Side-chain substitutions in a minibinder against a bacterial HotDog protein

The starting design is an 83-residue minibinder that lays an N-terminal loop and two helices against its target, a bacterial HotDog ACOT-type domain-containing protein. All structures and binding outcomes here come from computation, and none has been measured.

Target sequence: MEELDKGKEFKGRTVGHSAIEMAQLMLPHQTNPAGFVHGGELMKLMDNAAGVVAARHSRANPVTAMIEDINFLNPVHVGDLVLVHGKITFTSRSSMEIRIEVEAENLLTGKRLPALTAYYVMVAVSLEGKSVEVPPLIVITEEEERLFNEGLDKYQARKAKSGK

Starting design: HRRRFGETPEEVEREFAEQRREFLEAAEEVLRELKEELEENADEYTPEERQAKISRVENNVEKQLAFMDQELRDFRERVRAAR

Predicted structure:
Amino acid sequence: MEELDKGKEFKGRTVGHSAIEMAQLMLPHQTNPAGFVHGGELMKLMDNAAGVVAARHSRANPVTAMIEDINFLNPVHVGDLVLVHGKITFTSRSSMEIRIEVEAENLLTGKRLPALTAYYVMVAVSLEGKSVEVPPLIVITEEEERLFNEGLDKYQARKAKSGK
Amino acid sequence: HRRRFGETPEEVEREFAEQRREFLEAAEEVLRELKEELEENADEYTPEERQAKISRVENNVEKQLAFMDQELRDFRERVRAAR
């Protein structure tokens, strides 16, 4: 079982093609004196995960345009293993919407709790700072379809506000 | 390498057409791979379940084509209004 496993990559830009899971053990310097992890530490990890997803999907330089629907669910404590899951949910011609879900695992008990969710809106830019075209997303599952439709609705609502 | 957006209406029109074509080619590849995967794991699904999975992708492709077509219509209207 030491041979490299070359997984087949779909040719299109599917959700699975760019998805990421990142993990980090939370250390005392990332917490307040009571042992709660600062929200800013979690947001840095989330931004990193969103950047990876966006870069994988677009193969261009991702820039965070906005963060929305932040939902703080449970606190994260020193010594927890933080798991950050990122997956692309929607694309327009110029933008990517990426769902980020953060879990905290207590390493002594094995219990996992959802800690935080959010949506990142990312754009891809050239070295000169101009927007570049984003490949269209191919959705496969029922959940992917639902999230794409939700993302489309949010995108259209944002366009309606800026157009007025 | 992704193309930067064109500067003239004619360049942008060509970009929409190319994006649409690239999407269809990629979607056809994904559908082919999905059908192969479903066939390799035929014991895990009924015929109805297999068809539903394929149809879901096909329907999503149709929805995305409609979205792209609407984005192009919106662009054309903006060009018309600026004249």

The binder's loop lies along target residues 131 to 133. Its first helix runs from target Arg93 past Pro136 and Ile138 to Phe10, and its second passes from target Ile140 toward Phe90, Tyr155 and Lys159. This design is the first baseline, and any design that outdoes the baseline replaces it.

What follows from Val12Ala and Glu15Arg in the first helix? Binder Val12 grazes target Arg93, with which binder Glu15 forms a salt bridge. The modelled interface deteriorates sharply, and the baseline stays. Ala12 has no steady contact, Arg15 pairs with target Glu133, and the pose shifts, taking binder Phe5 off target Arg93, Ser94 and Ser131. Repulsion between the arginines may contribute.

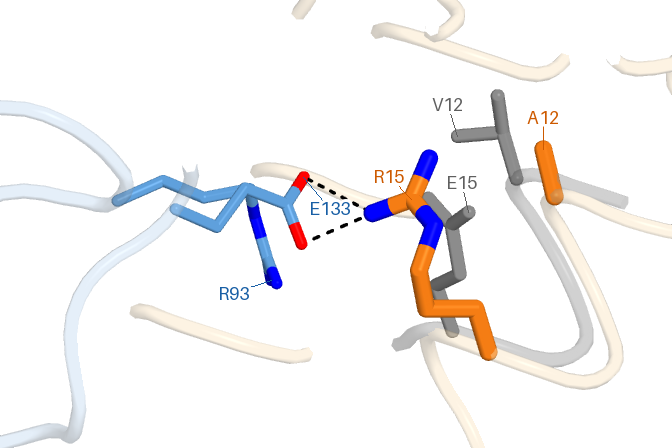
Glu15Arg and Val12Ala near target Arg93 and Glu133, with old side chains gray, new ones orange and target residues blue. The close-ups each come from a single predicted structure, whose polar contacts are dashed; the discussion ignores those that don't recur across predictions.

How does a design with Arg3Trp, Phe5His and Glu37Asp fare? In the binder's loop, Arg3 makes a backbone hydrogen bond with target Glu133, and Phe5 rests on target Arg93, Ser94 and residues 131 to 133. Glu37, in the first helix, has no lasting contact. The set is predicted to be strongly deleterious, with no reliable placement, and is dropped. The smaller, more polar histidine may fill Phe5's site poorly, though its effect is not isolated.

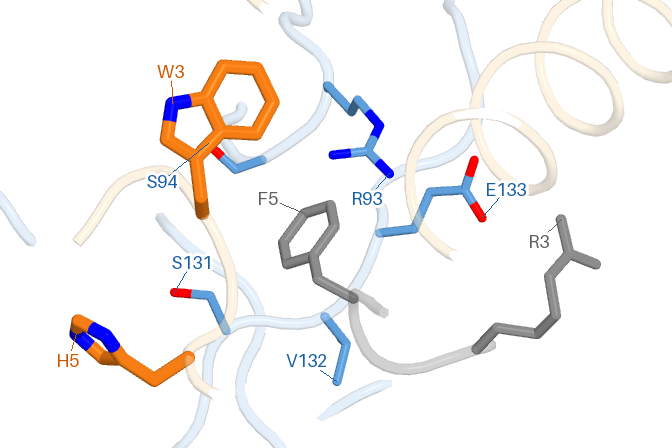
Phe5His and Arg3Trp overlaid on the earlier pose, by target Arg93, Ser94 and Glu133.

What about Gln19Thr and Met68Gln, one in each helix? Both original residues touch target Pro136, and Gln19 also hydrogen-bonds to the backbone of target Val134. The modelled interface improves, making this the baseline. Thr19 stays against Pro136 and hydrogen-bonds to target Glu133, while Gln68 only brushes Pro136. Binder Glu22, Arg56 and Lys63 gain salt bridges to target Arg13, Glu142 and Glu145, respectively, so the benefit may involve a broader resettling.

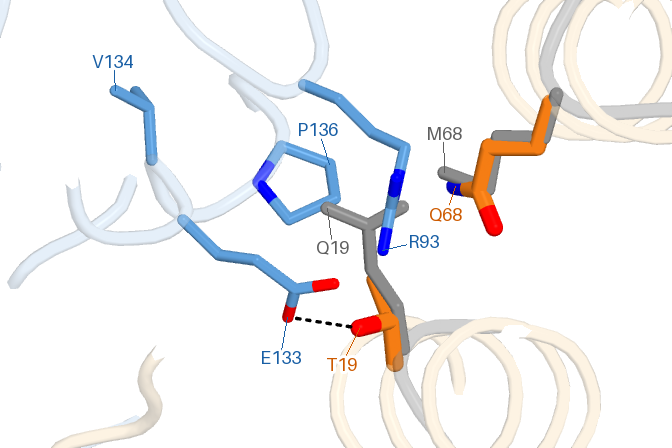
Gln19Thr and Met68Gln with target Glu133, Val134 and Pro136.

What happens with Phe23Ile, Glu33Asp, Phe67Tyr and Asp74Phe? On the first helix, Phe23 covers target Pro136 and Ile138, and Glu33 skims target Lys11. On the second, Phe67 sits against target Phe90, Ser92, Leu152 and Tyr155, and Asp74 pairs with target Lys159. The modelled interface deteriorates badly, leaving the pose uncertain, and none is kept. Shrinking a hydrophobic contact and removing a charge pair are both plausible causes.

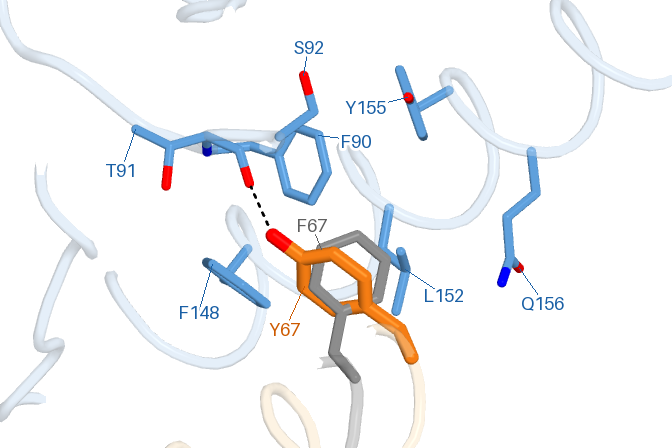
Phe67Tyr among target Phe90, Ser92, Leu152 and Tyr155.

Where do Glu29Trp, Val30Ile, Gln68Glu and Glu71Ile lead? In the first helix, Glu29 has no steady partner and Val30 touches target Ile138 and Ile140. In the second, Gln68 brushes target Pro136, while Glu71 hydrogen-bonds to target Tyr155 and pairs with Lys159. This design is predicted to be much worse, with no dependable pose, and is set aside. Isoleucine cannot make Glu71's polar bonds, and added bulk at 29 and 30 may fit poorly.

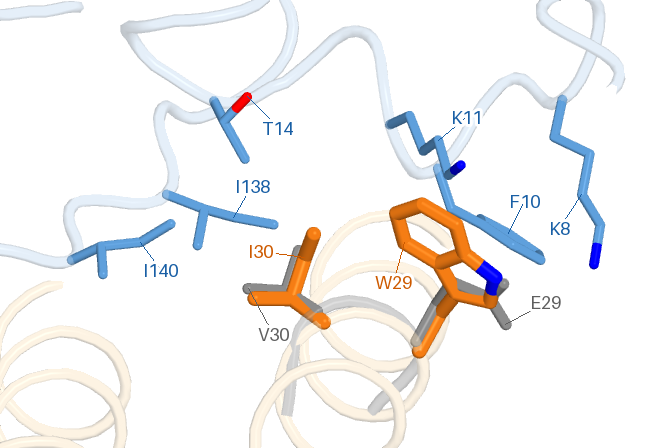
Val30Ile and Glu29Trp overlaid on the earlier pose, near target Phe10, Ile138 and Ile140.

What is the effect of Arg2Ile, Phe16Gln and Asn60Lys? Arg2 in the binder's loop touches target Val132, Phe16 in the first helix leans on target Arg93, and Asn60 in the second meets target Val139 and Glu145. Together they are predicted to be highly deleterious, and the baseline holds. No convincing pose emerges. Losing the aromatic face against Arg93 is one possible reason.

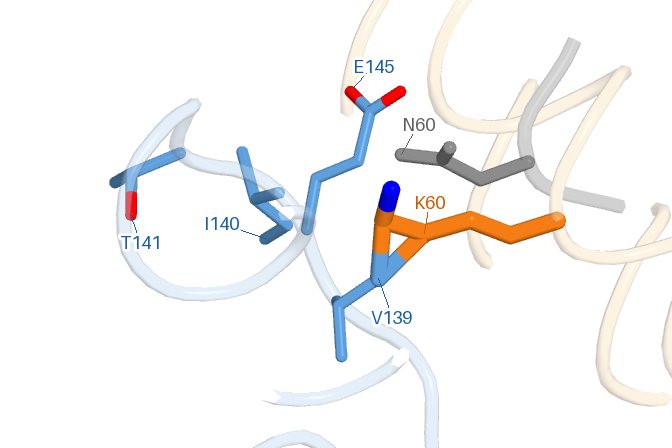
Asn60Lys beside target Val139, Thr141 and Glu145.

How do Arg3His, Glu15Trp, Ala27Tyr and Arg56Asn play out? Binder Arg3 holds target Glu133 by backbone and charge, while Glu15 pairs with target Arg93 but lies near the like-charged Glu133. Ala27 in the first helix grazes target Ile138, and Arg56 in the second touches target Thr141 and pairs with Glu142 and Glu145. The modelled interface deteriorates severely, with no trustworthy placement, so all are discarded. Removing salt bridges while adding large rings probably costs both attraction and fit.

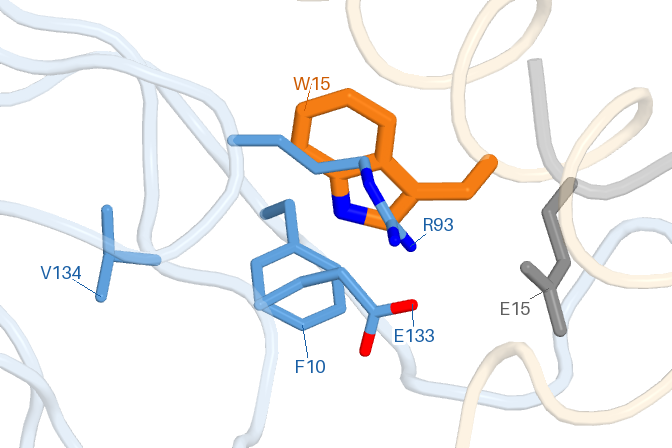
Glu15Trp near target Phe10, Arg93 and Glu133.

What comes of Gln64Phe and Phe67Leu in the second helix? Gln64 touches target Pro136 and hydrogen-bonds to the backbone of Leu137, and Phe67 occupies the patch around target Phe90 and Leu152. The pair is predicted to be strongly deleterious and is not retained. The binder's position becomes uncertain, perhaps because a hydrogen bond disappears just as the neighboring packing shrinks.

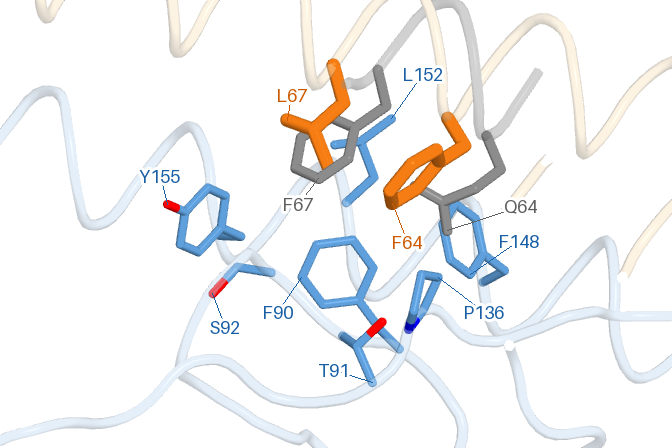
Phe67Leu and Gln64Phe with target Phe90, Pro136, Phe148 and Leu152.

And Glu15Gln, Ala26Ser and Gln64Tyr? Binder Glu15 lies between target Arg93 and Glu133, Ala26 in the first helix skims target Arg13 and Ile138, and Gln64 contacts target Pro136 and Leu137. These are predicted to be beneficial and enter the baseline. Gln15 hydrogen-bonds to Arg93, presumably without repelling Glu133. Ser26 hydrogen-bonds to the backbone of target Gly12. Tyr64 lies against target Pro136, Leu137 and Phe148 and hydrogen-bonds to Thr91, suiting a greasy site with a polar edge. Any of them could contribute.

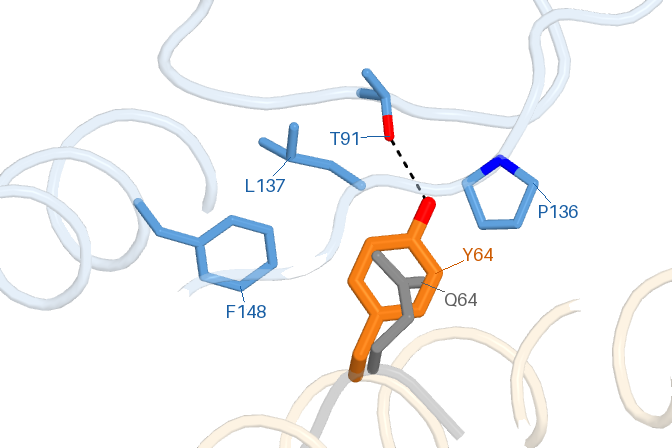
Gln64Tyr with target Thr91, Pro136, Leu137 and Phe148.

What do Gly6Pro, Glu29Val and Phe67Leu do? Gly6 in the binder's loop has no stable contact, Glu29 now pairs with target Lys11, and Phe67 still meets target Phe90, Ser92, Leu152 and Tyr155. The combination is predicted to be roughly neutral, so the baseline is unchanged. Pro6 grazes target Arg93, Val29 touches target Phe10, and Leu67 keeps only Phe90. Binder Thr19 regains a hydrogen bond to target Glu133 as binder Arg3 loses its own, so gains and losses may cancel.

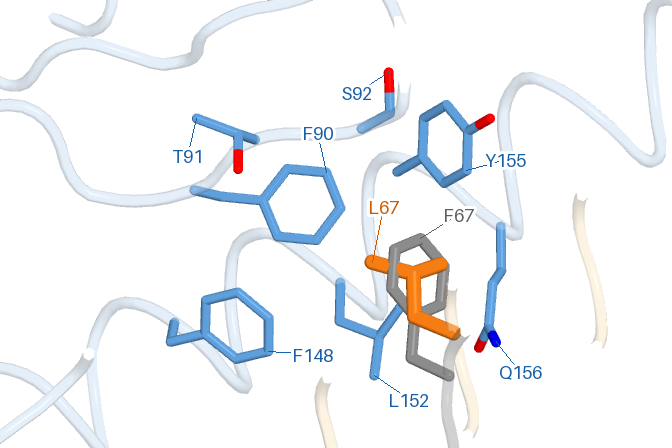
Phe67Leu beside target Phe90, Leu152 and Tyr155.

What if Tyr64Phe and Phe67Tyr move a hydroxyl along the second helix? Tyr64 bonds to target Thr91 and touches Pro136, Leu137 and Phe148, while Phe67 lies against the Phe90 patch. The modelled interface deteriorates, and the swap is dropped. Phe64 loses Thr91 and Leu137. Tyr67 reaches the Thr91 backbone and Phe148 but leaves Ser92 and Tyr155. The hydroxyl seems better placed at 64, although both positions change together.

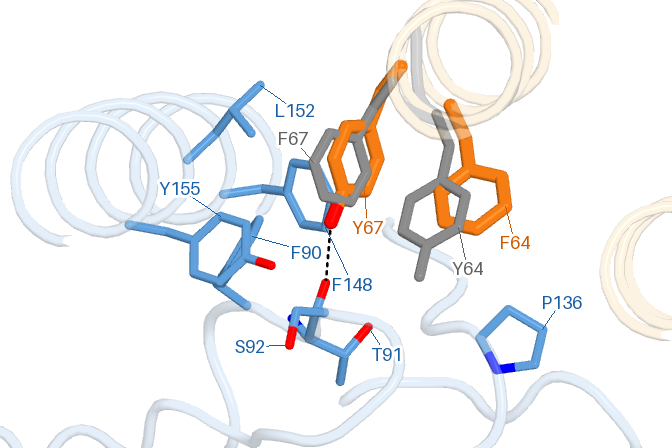
Phe67Tyr and Tyr64Phe with target Phe90, Thr91, Pro136 and Phe148.

How does the binder respond to Arg2Pro, Arg4Val, Gly6Pro and Phe67Leu? In its loop, Arg2 contacts target Arg59 and Ala60, Arg4 skims target Ser131 and Val132, and Gly6 has no steady partner. Phe67 rests on the target's Phe90 patch. The modelled interface improves, and all are carried forward. Pro2 meets Val132, Val4 meets target Lys130, Pro6 grazes target Arg93, and Leu67 touches Phe90. Binder Phe5 gains a backbone hydrogen bond to Ser131. Since Gly6Pro and Phe67Leu also appeared in the neutral design, positions 2 and 4 may make the difference, perhaps by stiffening the loop and removing positive charge near basic target residues.

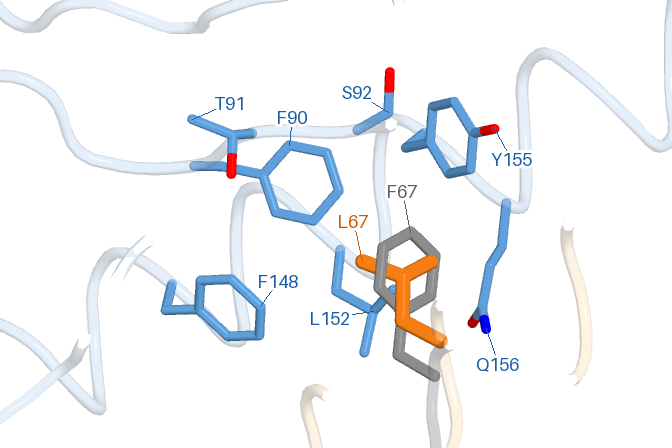
Phe67Leu among target Phe90, Ser92, Phe148 and Leu152.

What results from Arg3Glu, Phe5Ala, Asn60Trp and Leu67Met? Binder Arg3 touches target Phe10 and bonds to the Glu133 backbone, and Phe5 spans target Arg93, Ser94 and residues 131 to 133. Binder Asn60 meets target Val139 and Glu145, and Leu67 meets Phe90. The predicted effect is severely deleterious, with no credible pose, and the baseline remains. Alanine would leave Phe5's site largely empty and Glu3 could repel Glu133, though neither is tested alone.

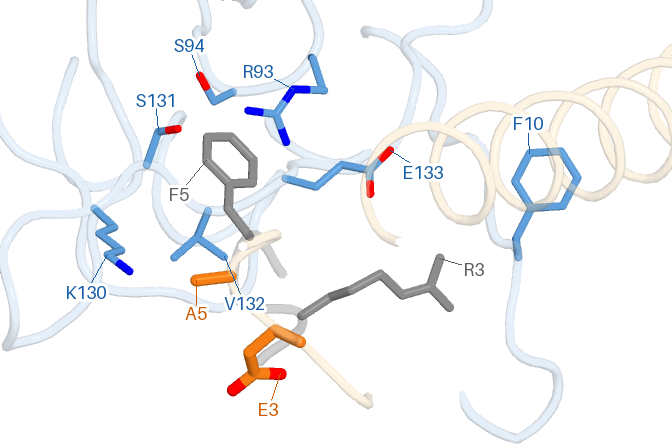
Phe5Ala and Arg3Glu near target Phe10, Arg93, Ser131 and Glu133.

What about Val4Pro and Phe16Val? Binder Val4 touches target Lys130, and Phe16 leans on target Arg93. The modelled interface deteriorates, so neither is adopted. Pro4 only skims target Ser131 and Val132, Val16 hardly reaches Arg93, and binder Tyr64 loses target Leu137. Thinner packing probably outweighs hydrogen bonds regained by binder Asn60 and Glu71.

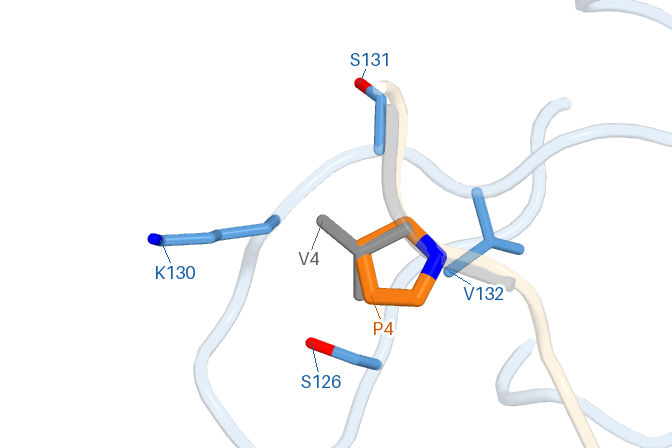
Val4Pro with target Lys130, Ser131 and Val132.

How do Ser26Ile and Glu71Lys turn out? Binder Ser26 hydrogen-bonds to the backbone of target Gly12, while Glu71 lies against target Ser92 and Arg93 and bonds to the Arg93 backbone. They are predicted to be strongly deleterious, leaving the pose in doubt, and are not kept. Isoleucine lacks the hydroxyl and may crowd Gly12, while lysine brings positive charge toward Arg93.

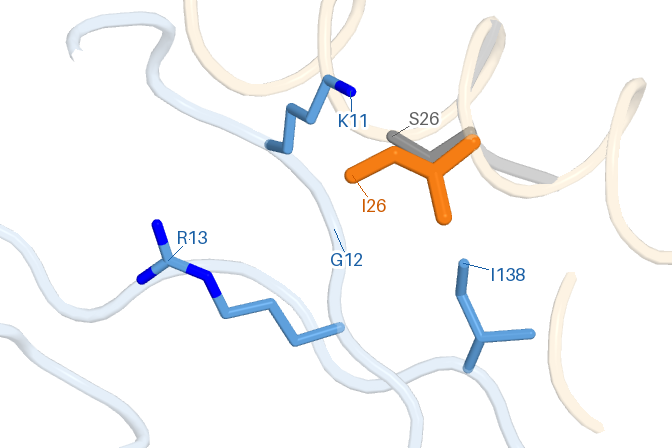
Ser26Ile overlaid on the earlier pose, near target Gly12, Arg13 and Ile138.

The best design carries Arg2Pro, Arg4Val, Gly6Pro, Glu15Gln, Gln19Thr, Ala26Ser, Gln64Tyr, Phe67Leu and Met68Gln. It is predicted to be far better than the start, with a confidently modelled interface.

Final design: HPRVFPETPEEVERQFAETRREFLESAEEVLRELKEELEENADEYTPEERQAKISRVENNVEKYLALQDQELRDFRERVRAAR

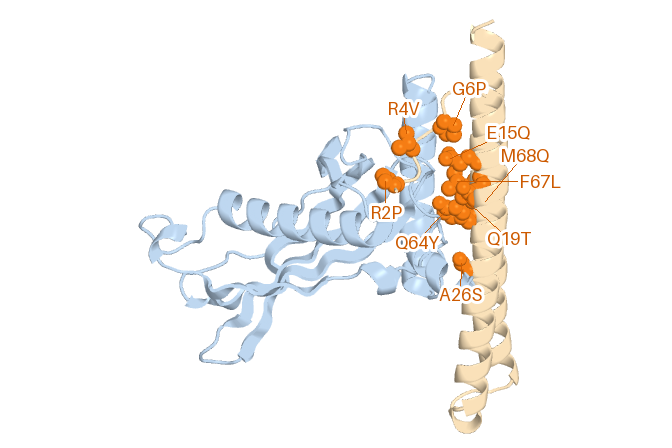
The final complex, with the target pale blue, the binder pale orange and side chains that differ from the start as orange spheres.

For this target, the predictions favor a binder loop bonded backbone to backbone with target Ser131 and Glu133, with compact nonpolar residues at 2 and 4, and binder Phe5 and Phe16 against target Arg93. On the first helix, they favor neutral polar side chains at 15 and 19 near target Glu133, a small hydroxyl at 26 for target Gly12, and hydrophobic Phe23 and Val30 along target Pro136, Ile138 and Ile140. On the second, they favor Tyr64 reaching target Thr91, leucine or phenylalanine at 67 against target Phe90, and Arg56, Glu71 and Asp74 facing target Glu145, Arg93 and Lys159, respectively. Because substitutions always come in groups, the cautions are inferences: avoid shrinking the aromatics at binder positions 5, 16 and 23, adding bulk at 26 or 27, removing the hydroxyl at 64, or placing positive charge at 15 or 71.